Designing a nanobody against a DUF1428 protein

The target is a DUF1428 domain-containing protein from Bacillales, possibly a single domain of it: MYLEIYLYPVLEENKEQFLKINREAERIYKEYGAIESKTFTAASIQPEYGCSGMVSAVELHESEILMLEINRYHNKDHHSQVLEKVDNDEQIEKLYNQMTKVIDVSRTVRGEFK

The starting binder is a nanobody: QVQLVESGGGLVQPGGSLRLSCAASGIDISRNRMGWYRQAPGKQRELVARSYKFLPSEYADSVKGRFTISRDNDKSTVYLQMNSLKPEDTAVYYCNIRERGLMGGVGEESWGQGTQVTVSS

Predicted structure:
């Protein structure tokens, strides 16, 4: 199992547009072989249980909410193979151009897990 | 900081061969798309060859069967083997790396300074 995770700061007013774009991108990723691609709205990200919160892992501005995207693949090579196909997809390129209008990519936090 | 340094250009007779090298620093080339482009005097820069980790390499129609792109990830180097060279292959050859952006978007794109290839009888 191989996971790629994204944390997106998104202005609340842009939430529905973000979800529309991301839902379509998730469909295309799955068409190219991603096992799973799902997006979640943050429910609790403040410090709790003696732990720090996700609010310390990202820079959230006023009126922003945090969105979590989880992508699943068989392994690292499978992840790379899917991404190479995505890199050559013209519809994904159009979706990316729309996404840059609703998020600040430089404040998106990501990681890969195995 | 990503740096790309091409070498291996020169003067060669028609039908000859050259091997271009592109040494990369400041980046892991194994995770990135690498390519060779060329620009002849008075022409626009055009794709010559593109290397992927898993997908088949791509070639311009004018060089298929004559040119081969390859890479050595351990040496952070990409190569272009050019065989059966023709006068129309005369150009400055540039190495290129395109880093993946979010959702297949354009990340950073880096270019070398180029190496001159001249095919003359």
């Amino acid at each position: 199992m191989y996971l790629e995770i994204y944390l997106y700061p998104v202005l609340e007013e842009n939430k529905e547009q973000f979800l529309k774009i991301n839902r379509e991108a998730e469909r295309i990723y799955k068409e190219y072989g991603a096992i799973e691609s799902k997006t979640f709205t943050a429910a609790s990200i403040q410090p709790e249980y003696g732990c720090s919160g996700m609010v310390s892992a990202v820079e959230l501005h006023e009126s922003e909410i945090l969105m979590l995207e989880i992508n699943r693949y068989h392994n690292k090579d499978h992840h790379s193979q899917v991404l190479e196909k995505v890199d050559n997809d013209e519809q994904i390129e159009k979706l990316y151009n729309q996404m840059t209008k609703v998020i600040d990519v430089s404040r998106t936090v990501r990681g890969e897990f195995k | 900081q990503v740096q790309l340094v091409e070498s291996g250009g020169g003067l060669v007779q028609p039908g000859g061969s050259l091997r271009l090298s592109c040494a990369a620093s400041g980046i892991d080339i194994s995770r990135n798309r690498m390519g060779w482009y060329r620009q002849a005097p008075g022409k626009q820069r055009e794709l010559v060859a593109r290397s992927y980790k898993f997908l088949p390499s791509e070639y311009a129609d004018s060089v298929k069967g004559r040119f081969t792109i390859s890479r050595d990830n351990d040496k952070s180097t990409v190569y272009l083997q050019m065989n059966s060279l023709k006068p129309e292959d005369t150009a400055v050859y540039y190495c290129n790396i395109r880093e993946r952006g979010l959702m297949g978007g354009v990340g950073e794109e880096s270019w070398g300074q180029g190496t001159q290839v001249t095919v003359s009888s």

The site is mostly helical, with some strand residues. The binder's CDR2 lies against the target's D77 to N88 stretch, while CDR3 reaches target residues including Y6, Y8, D87 and Y96. In CDR1, R31 pairs with the target's E112 but sits near the like charges of K76 and R110. Numbering is sequential along each chain, and all mutations are in the binder. Every structure and every gain, loss or lack of change described here is a computational estimate, not a measurement.

What does L102R, in CDR3, do to the starting design?

Prediction: It is deleterious. Leucine packs against the target's Y6, Y8, Y96 and V105, whereas arginine yields no reliable model of the complex. This aromatic and nonpolar pocket is probably a poor home for a charge.

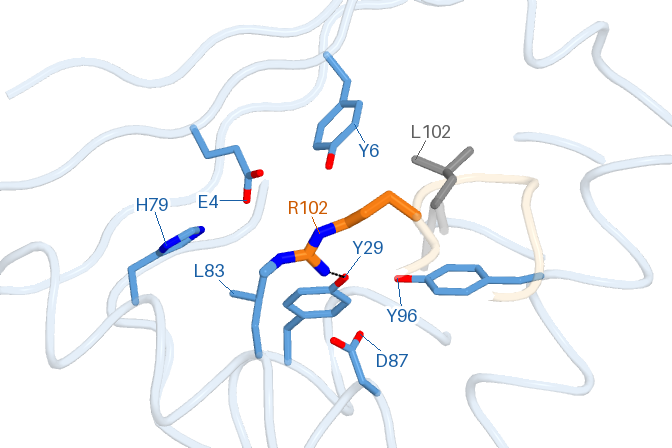
L102R near target Y6, Y29 and Y96, with the old side chain gray, the new one orange and target residues blue. In every panel, a dashed line is a polar contact in that particular model; some don't hold up in repeat predictions, and the text doesn't count them.

How does the uncharged L102Q compare with the starting design?

Prediction: This too is deleterious. Leucine's pocket contacts give way to an uncertain binding mode, suggesting that even a polar amide is unwelcome here.

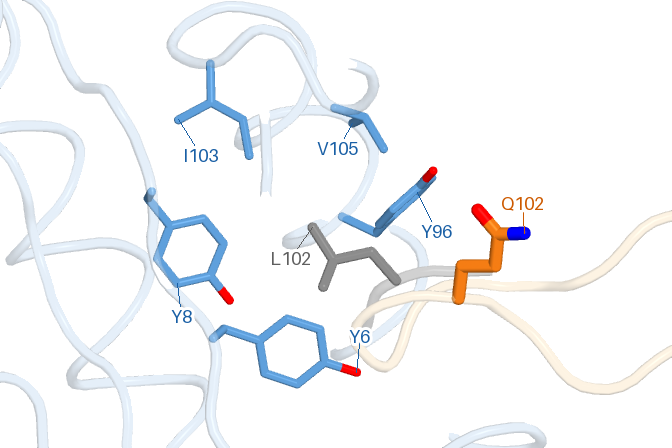
L102Q with target Y6, Y8, Y96 and V105.

What follows from F54L, in CDR2?

Prediction: The mutation is deleterious. Phenylalanine lies across the target's D77, S80, Q81 and E84, and its backbone hydrogen-bonds to E84. With leucine the binder cannot be placed confidently, perhaps because a flat ring covers this helix better.

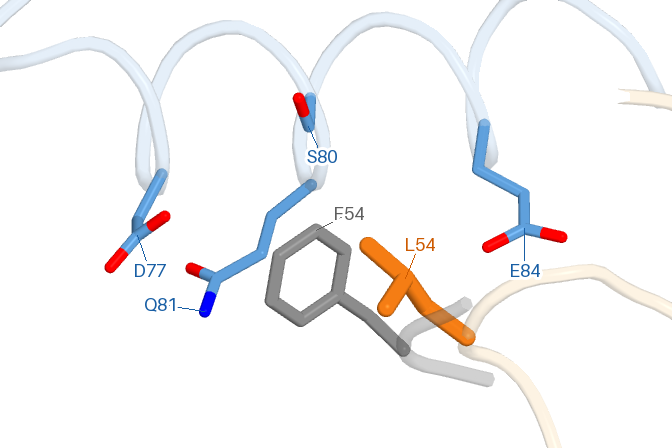
F54L with target D77, S80, Q81 and E84.

What about Y52K, in the same loop?

Prediction: It is strongly beneficial, and K52 is carried forward. Like tyrosine, lysine packs against the target's E84 and hydrogen-bonds to N88. Elsewhere, the binder's R33 gains packing and a salt bridge with target D87, as R100 loses its packing there. The backbone of binder V106 also gains a hydrogen bond to target E93. Positive charge plausibly suits this acidic surface, though the new contacts belong to other residues.

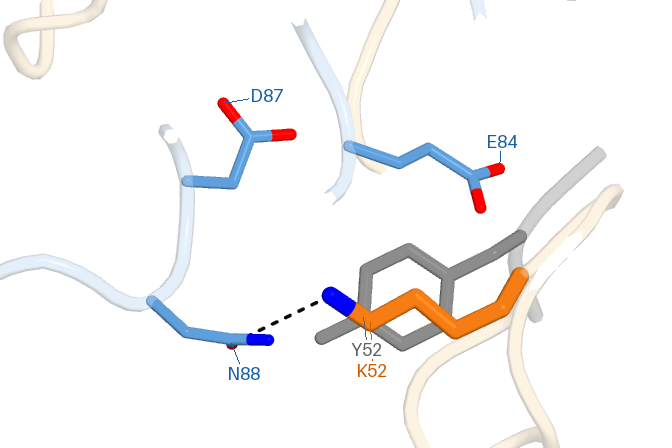
Y52K with target E84, D87 and N88.

Does L102M improve on the best design so far, which now has K52?

Prediction: No, it is deleterious. Methionine keeps leucine's partners and adds target I103, while the hydrogen bond to target N88 passes from binder K52 to E58. These contacts do not clearly explain the decline.

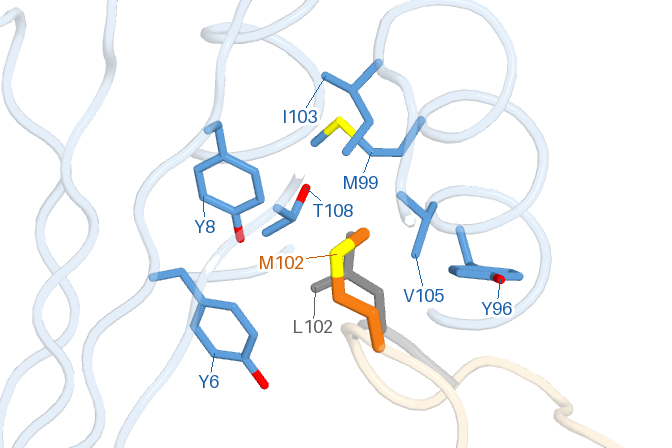
L102M with target Y6, Y8, Y96, I103 and V105.

What happens when K52D reverses the charge at position 52?

Prediction: The effect is strongly deleterious. Lysine's contacts with target E84 and N88 are replaced by no dependable arrangement. Repulsion between aspartate and the target's E84 and D87 is a likely cause.

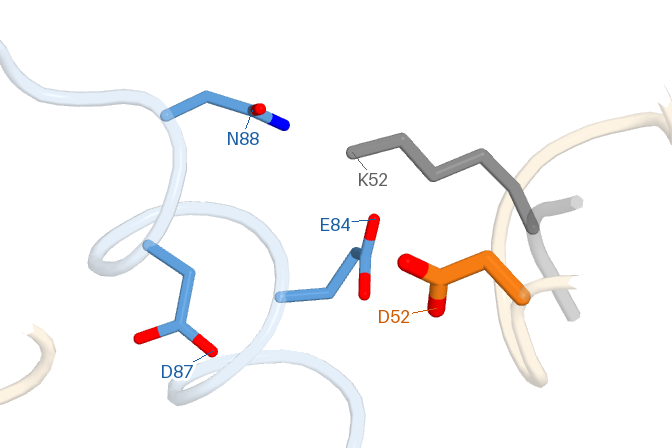
K52D with target E84, D87 and N88.

How does G104K, in CDR3, fare?

Prediction: It is deleterious. Glycine only grazes the target's Y29, V86, D87 and I92. Lysine forms a salt bridge with E4, hydrogen-bonds to Y6 and packs against Y29 and L83, and binder M103 gains contact with target A25. However, the binder's K52 and V106 lose their hydrogen bonds to N88 and E93. Making room for a side chain may shift the whole binder.

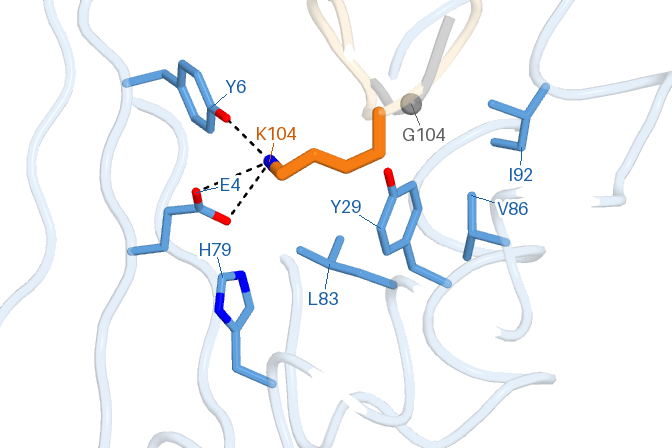
G104K with target E4, Y6, Y29 and L83.

How does the aromatic pocket receive L102F?

Prediction: The change is strongly deleterious. Phenylalanine adds target M99 and I103 to leucine's contacts, and binder M103 gains target A25. Yet the backbones of binder M103 and V106 lose their hydrogen bonds to target Y29 and E93. The ring may fit only by displacing the loop.

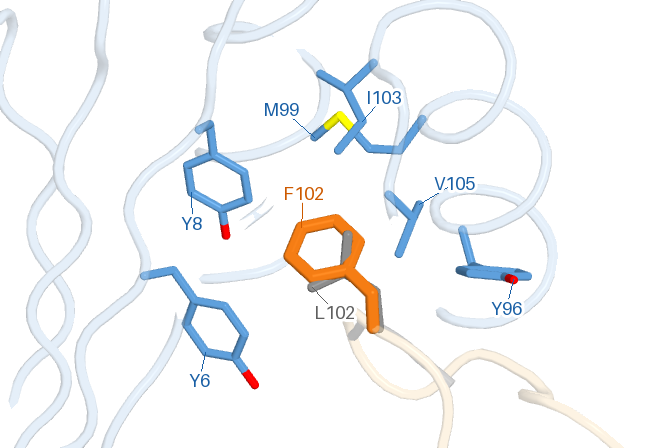
L102F with target Y6, Y8, Y96, M99 and I103.

What does F54K do beside the target's acidic residues?

Prediction: It is deleterious. Lysine retains the contacts with target Q81 and E84 but gives up D77 and S80. Binder K52 loses its hold on E84 and N88. Binder R100 regains packing on D87 and R31 moves away from target K76, apparently without compensating. As with leucine, the ring's coverage seems to be missed.

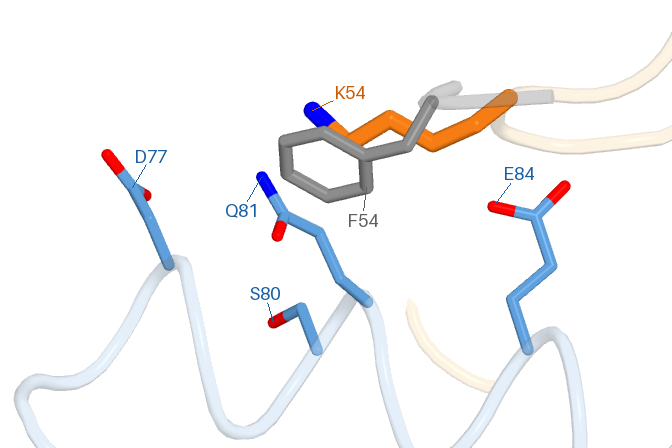
F54K with target D77, S80, Q81 and E84.

What is the effect of G105E, in CDR3?

Prediction: A deleterious one. Glycine brushes the target's I92, E93 and Y96. Glutamate packs against Y96, but binder L102 loses that same partner and K52 loses its hydrogen bond to N88. The added side chain may crowd the loop.

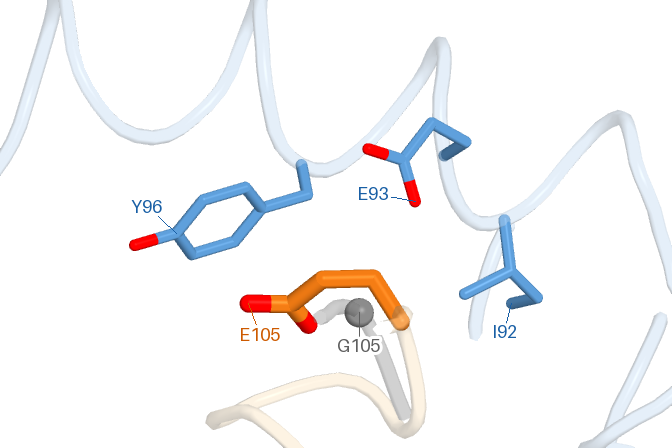
G105E with target I92, E93 and Y96.

How does L102Y compare with the best design so far?

Prediction: It is deleterious. Tyrosine keeps leucine's contacts, reaches target I103 and hydrogen-bonds to Y8, which may explain why it costs less than phenylalanine. The backbone hydrogen bonds from binder M103 and V106 to target Y29 and E93 again disappear.

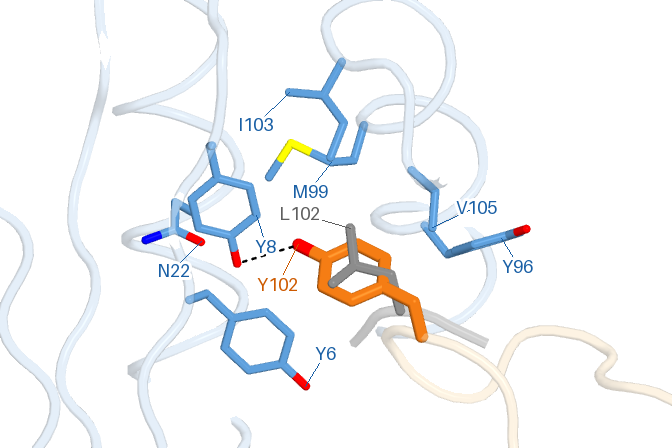
L102Y with target Y6, Y8, Y96 and I103.

What comes of R100Q, also in CDR3?

Prediction: It is strongly deleterious. Arginine packs against target L83 and forms a salt bridge with D87. Glutamine cannot supply that charge, a likely reason why no convincing complex emerges.

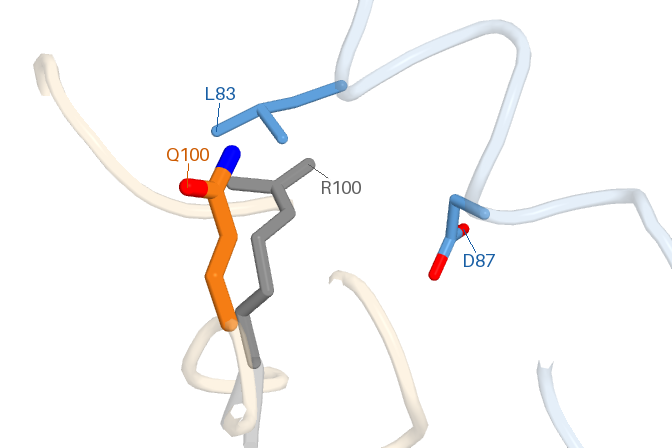
R100Q with target L83 and D87.

What does the small substitution G104S do?

Prediction: The outcome is strongly deleterious. Glycine's light contacts near target Y29 and I92 give way to an uncertain placement. Since lysine also fares poorly, the loop may need glycine's backbone freedom, with lysine's extra contacts partly offsetting the loss.

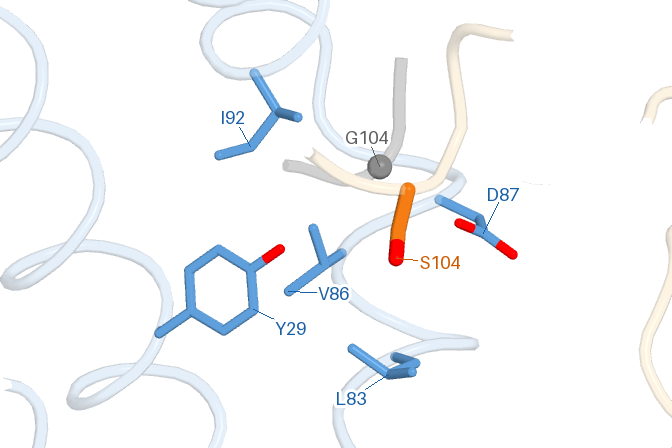
G104S with target Y29, V86, D87 and I92.

How does K52S change the picture?

Prediction: It is deleterious. Serine scarcely reaches target E84 and lacks lysine's hydrogen bond to N88. Binder R33 loses its salt bridge with target D87, although R100 regains packing there. Neutral serine costs less than aspartate, consistent with a preference for positive charge.

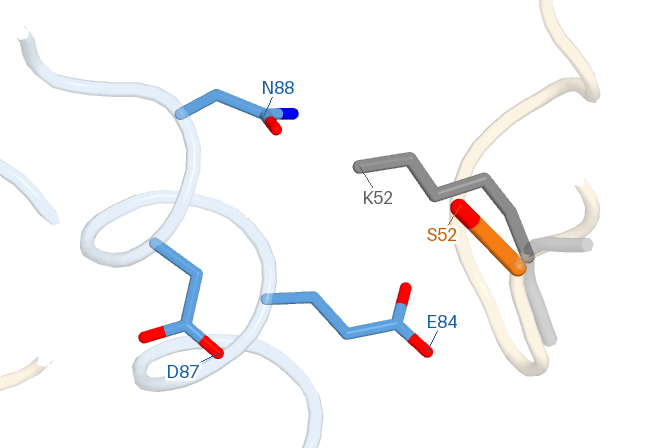
K52S with target E84, D87 and N88.

And R100P?

Prediction: This is strongly deleterious, with no trustworthy binding mode. Like glutamine, proline cannot replace arginine's salt bridge to target D87, and it may also distort the loop.

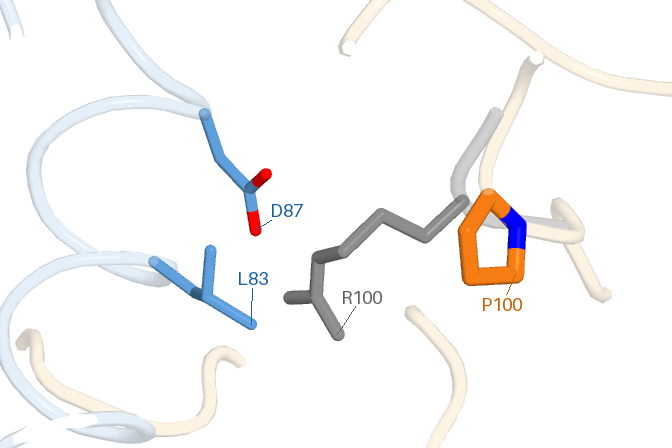
R100P laid onto the earlier design's pose, with target L83 and D87.

What does G105T bring?

Prediction: It is strongly deleterious. Threonine packs against target Y96, which glycine only skims, but binder K52 and V106 lose their hydrogen bonds to N88 and E93. With glutamate also disfavored, the likely problem is having a side chain at all, and branching near the backbone may aggravate it.

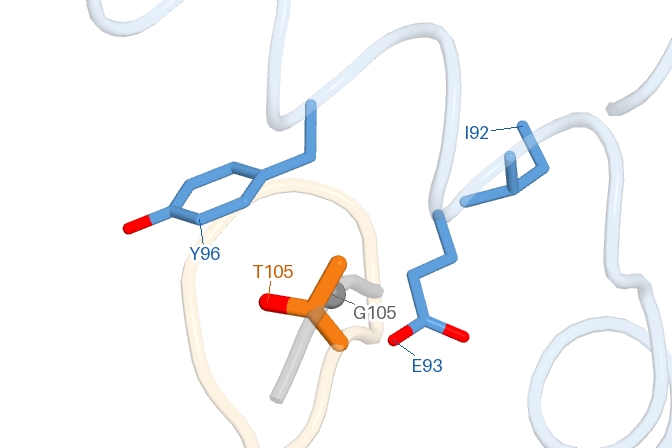
G105T with target I92, E93 and Y96.

What happens with V106S, one residue along?

Prediction: It is beneficial, and S106 joins K52 in the best design so far. Valine packs against target E93 and hydrogen-bonds to it through the backbone. Serine keeps the backbone bond and trades the packing for a side-chain hydrogen bond. A hydroxyl probably suits the carboxylate better than methyl groups do.

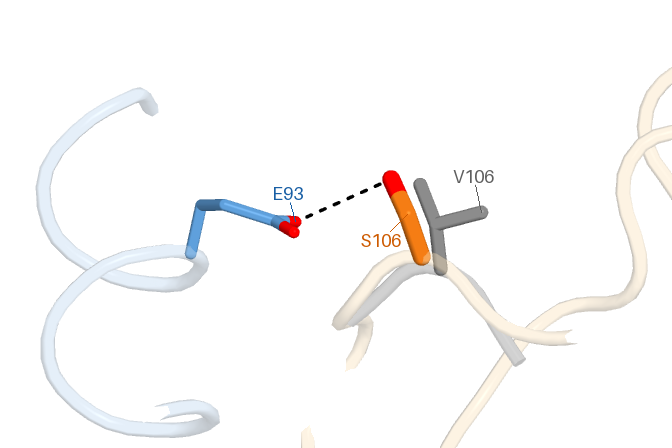
V106S with target E93.

How does G101L, in CDR3, affect that design?

Prediction: The mutation is beneficial and is kept. Glycine hardly meets target Y96, whereas leucine packs against it. Binder R100 loses its packing on L83 but retains the D87 salt bridge. This position appears to have room for a nonpolar side chain against the ring.

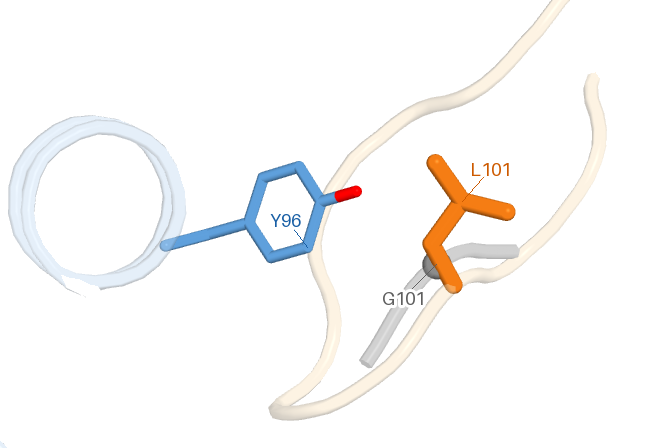
G101L with target Y96.

The best design overall combines Y52K, G101L and V106S. It is predicted to be far better than the start, with a confidently modelled interface: QVQLVESGGGLVQPGGSLRLSCAASGIDISRNRMGWYRQAPGKQRELVARSKKFLPSEYADSVKGRFTISRDNDKSTVYLQMNSLKPEDTAVYYCNIRERLLMGGSGEESWGQGTQVTVSS

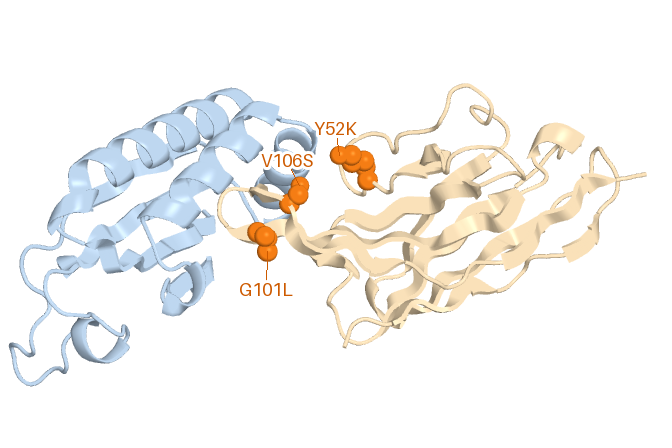
The whole final complex, with the target pale blue, the binder pale orange and side chains that differ from the start as orange spheres.

The predictions favor a binder that meets the target's acidic surface with positive charge. That means lysine at 52 beside target E84, and arginine at 100 paired with D87, supported by the binder's R33. They also favor phenylalanine at 54 across the D77 to E84 helix and serine at 106 against E93.

Around the target's Y96, they favor leucine at binder positions 101 and 102, the latter filling the pocket shared with target Y6, Y8 and V105. Binder M103 packs nearby, though it is never varied. They disfavor an acid or serine at 52, losing the ring at 54 or the charge at 100, and polar, longer or aromatic residues at 102. Binder positions 104 and 105 are best left as glycine, since even replacements that add contacts there are predicted to be deleterious.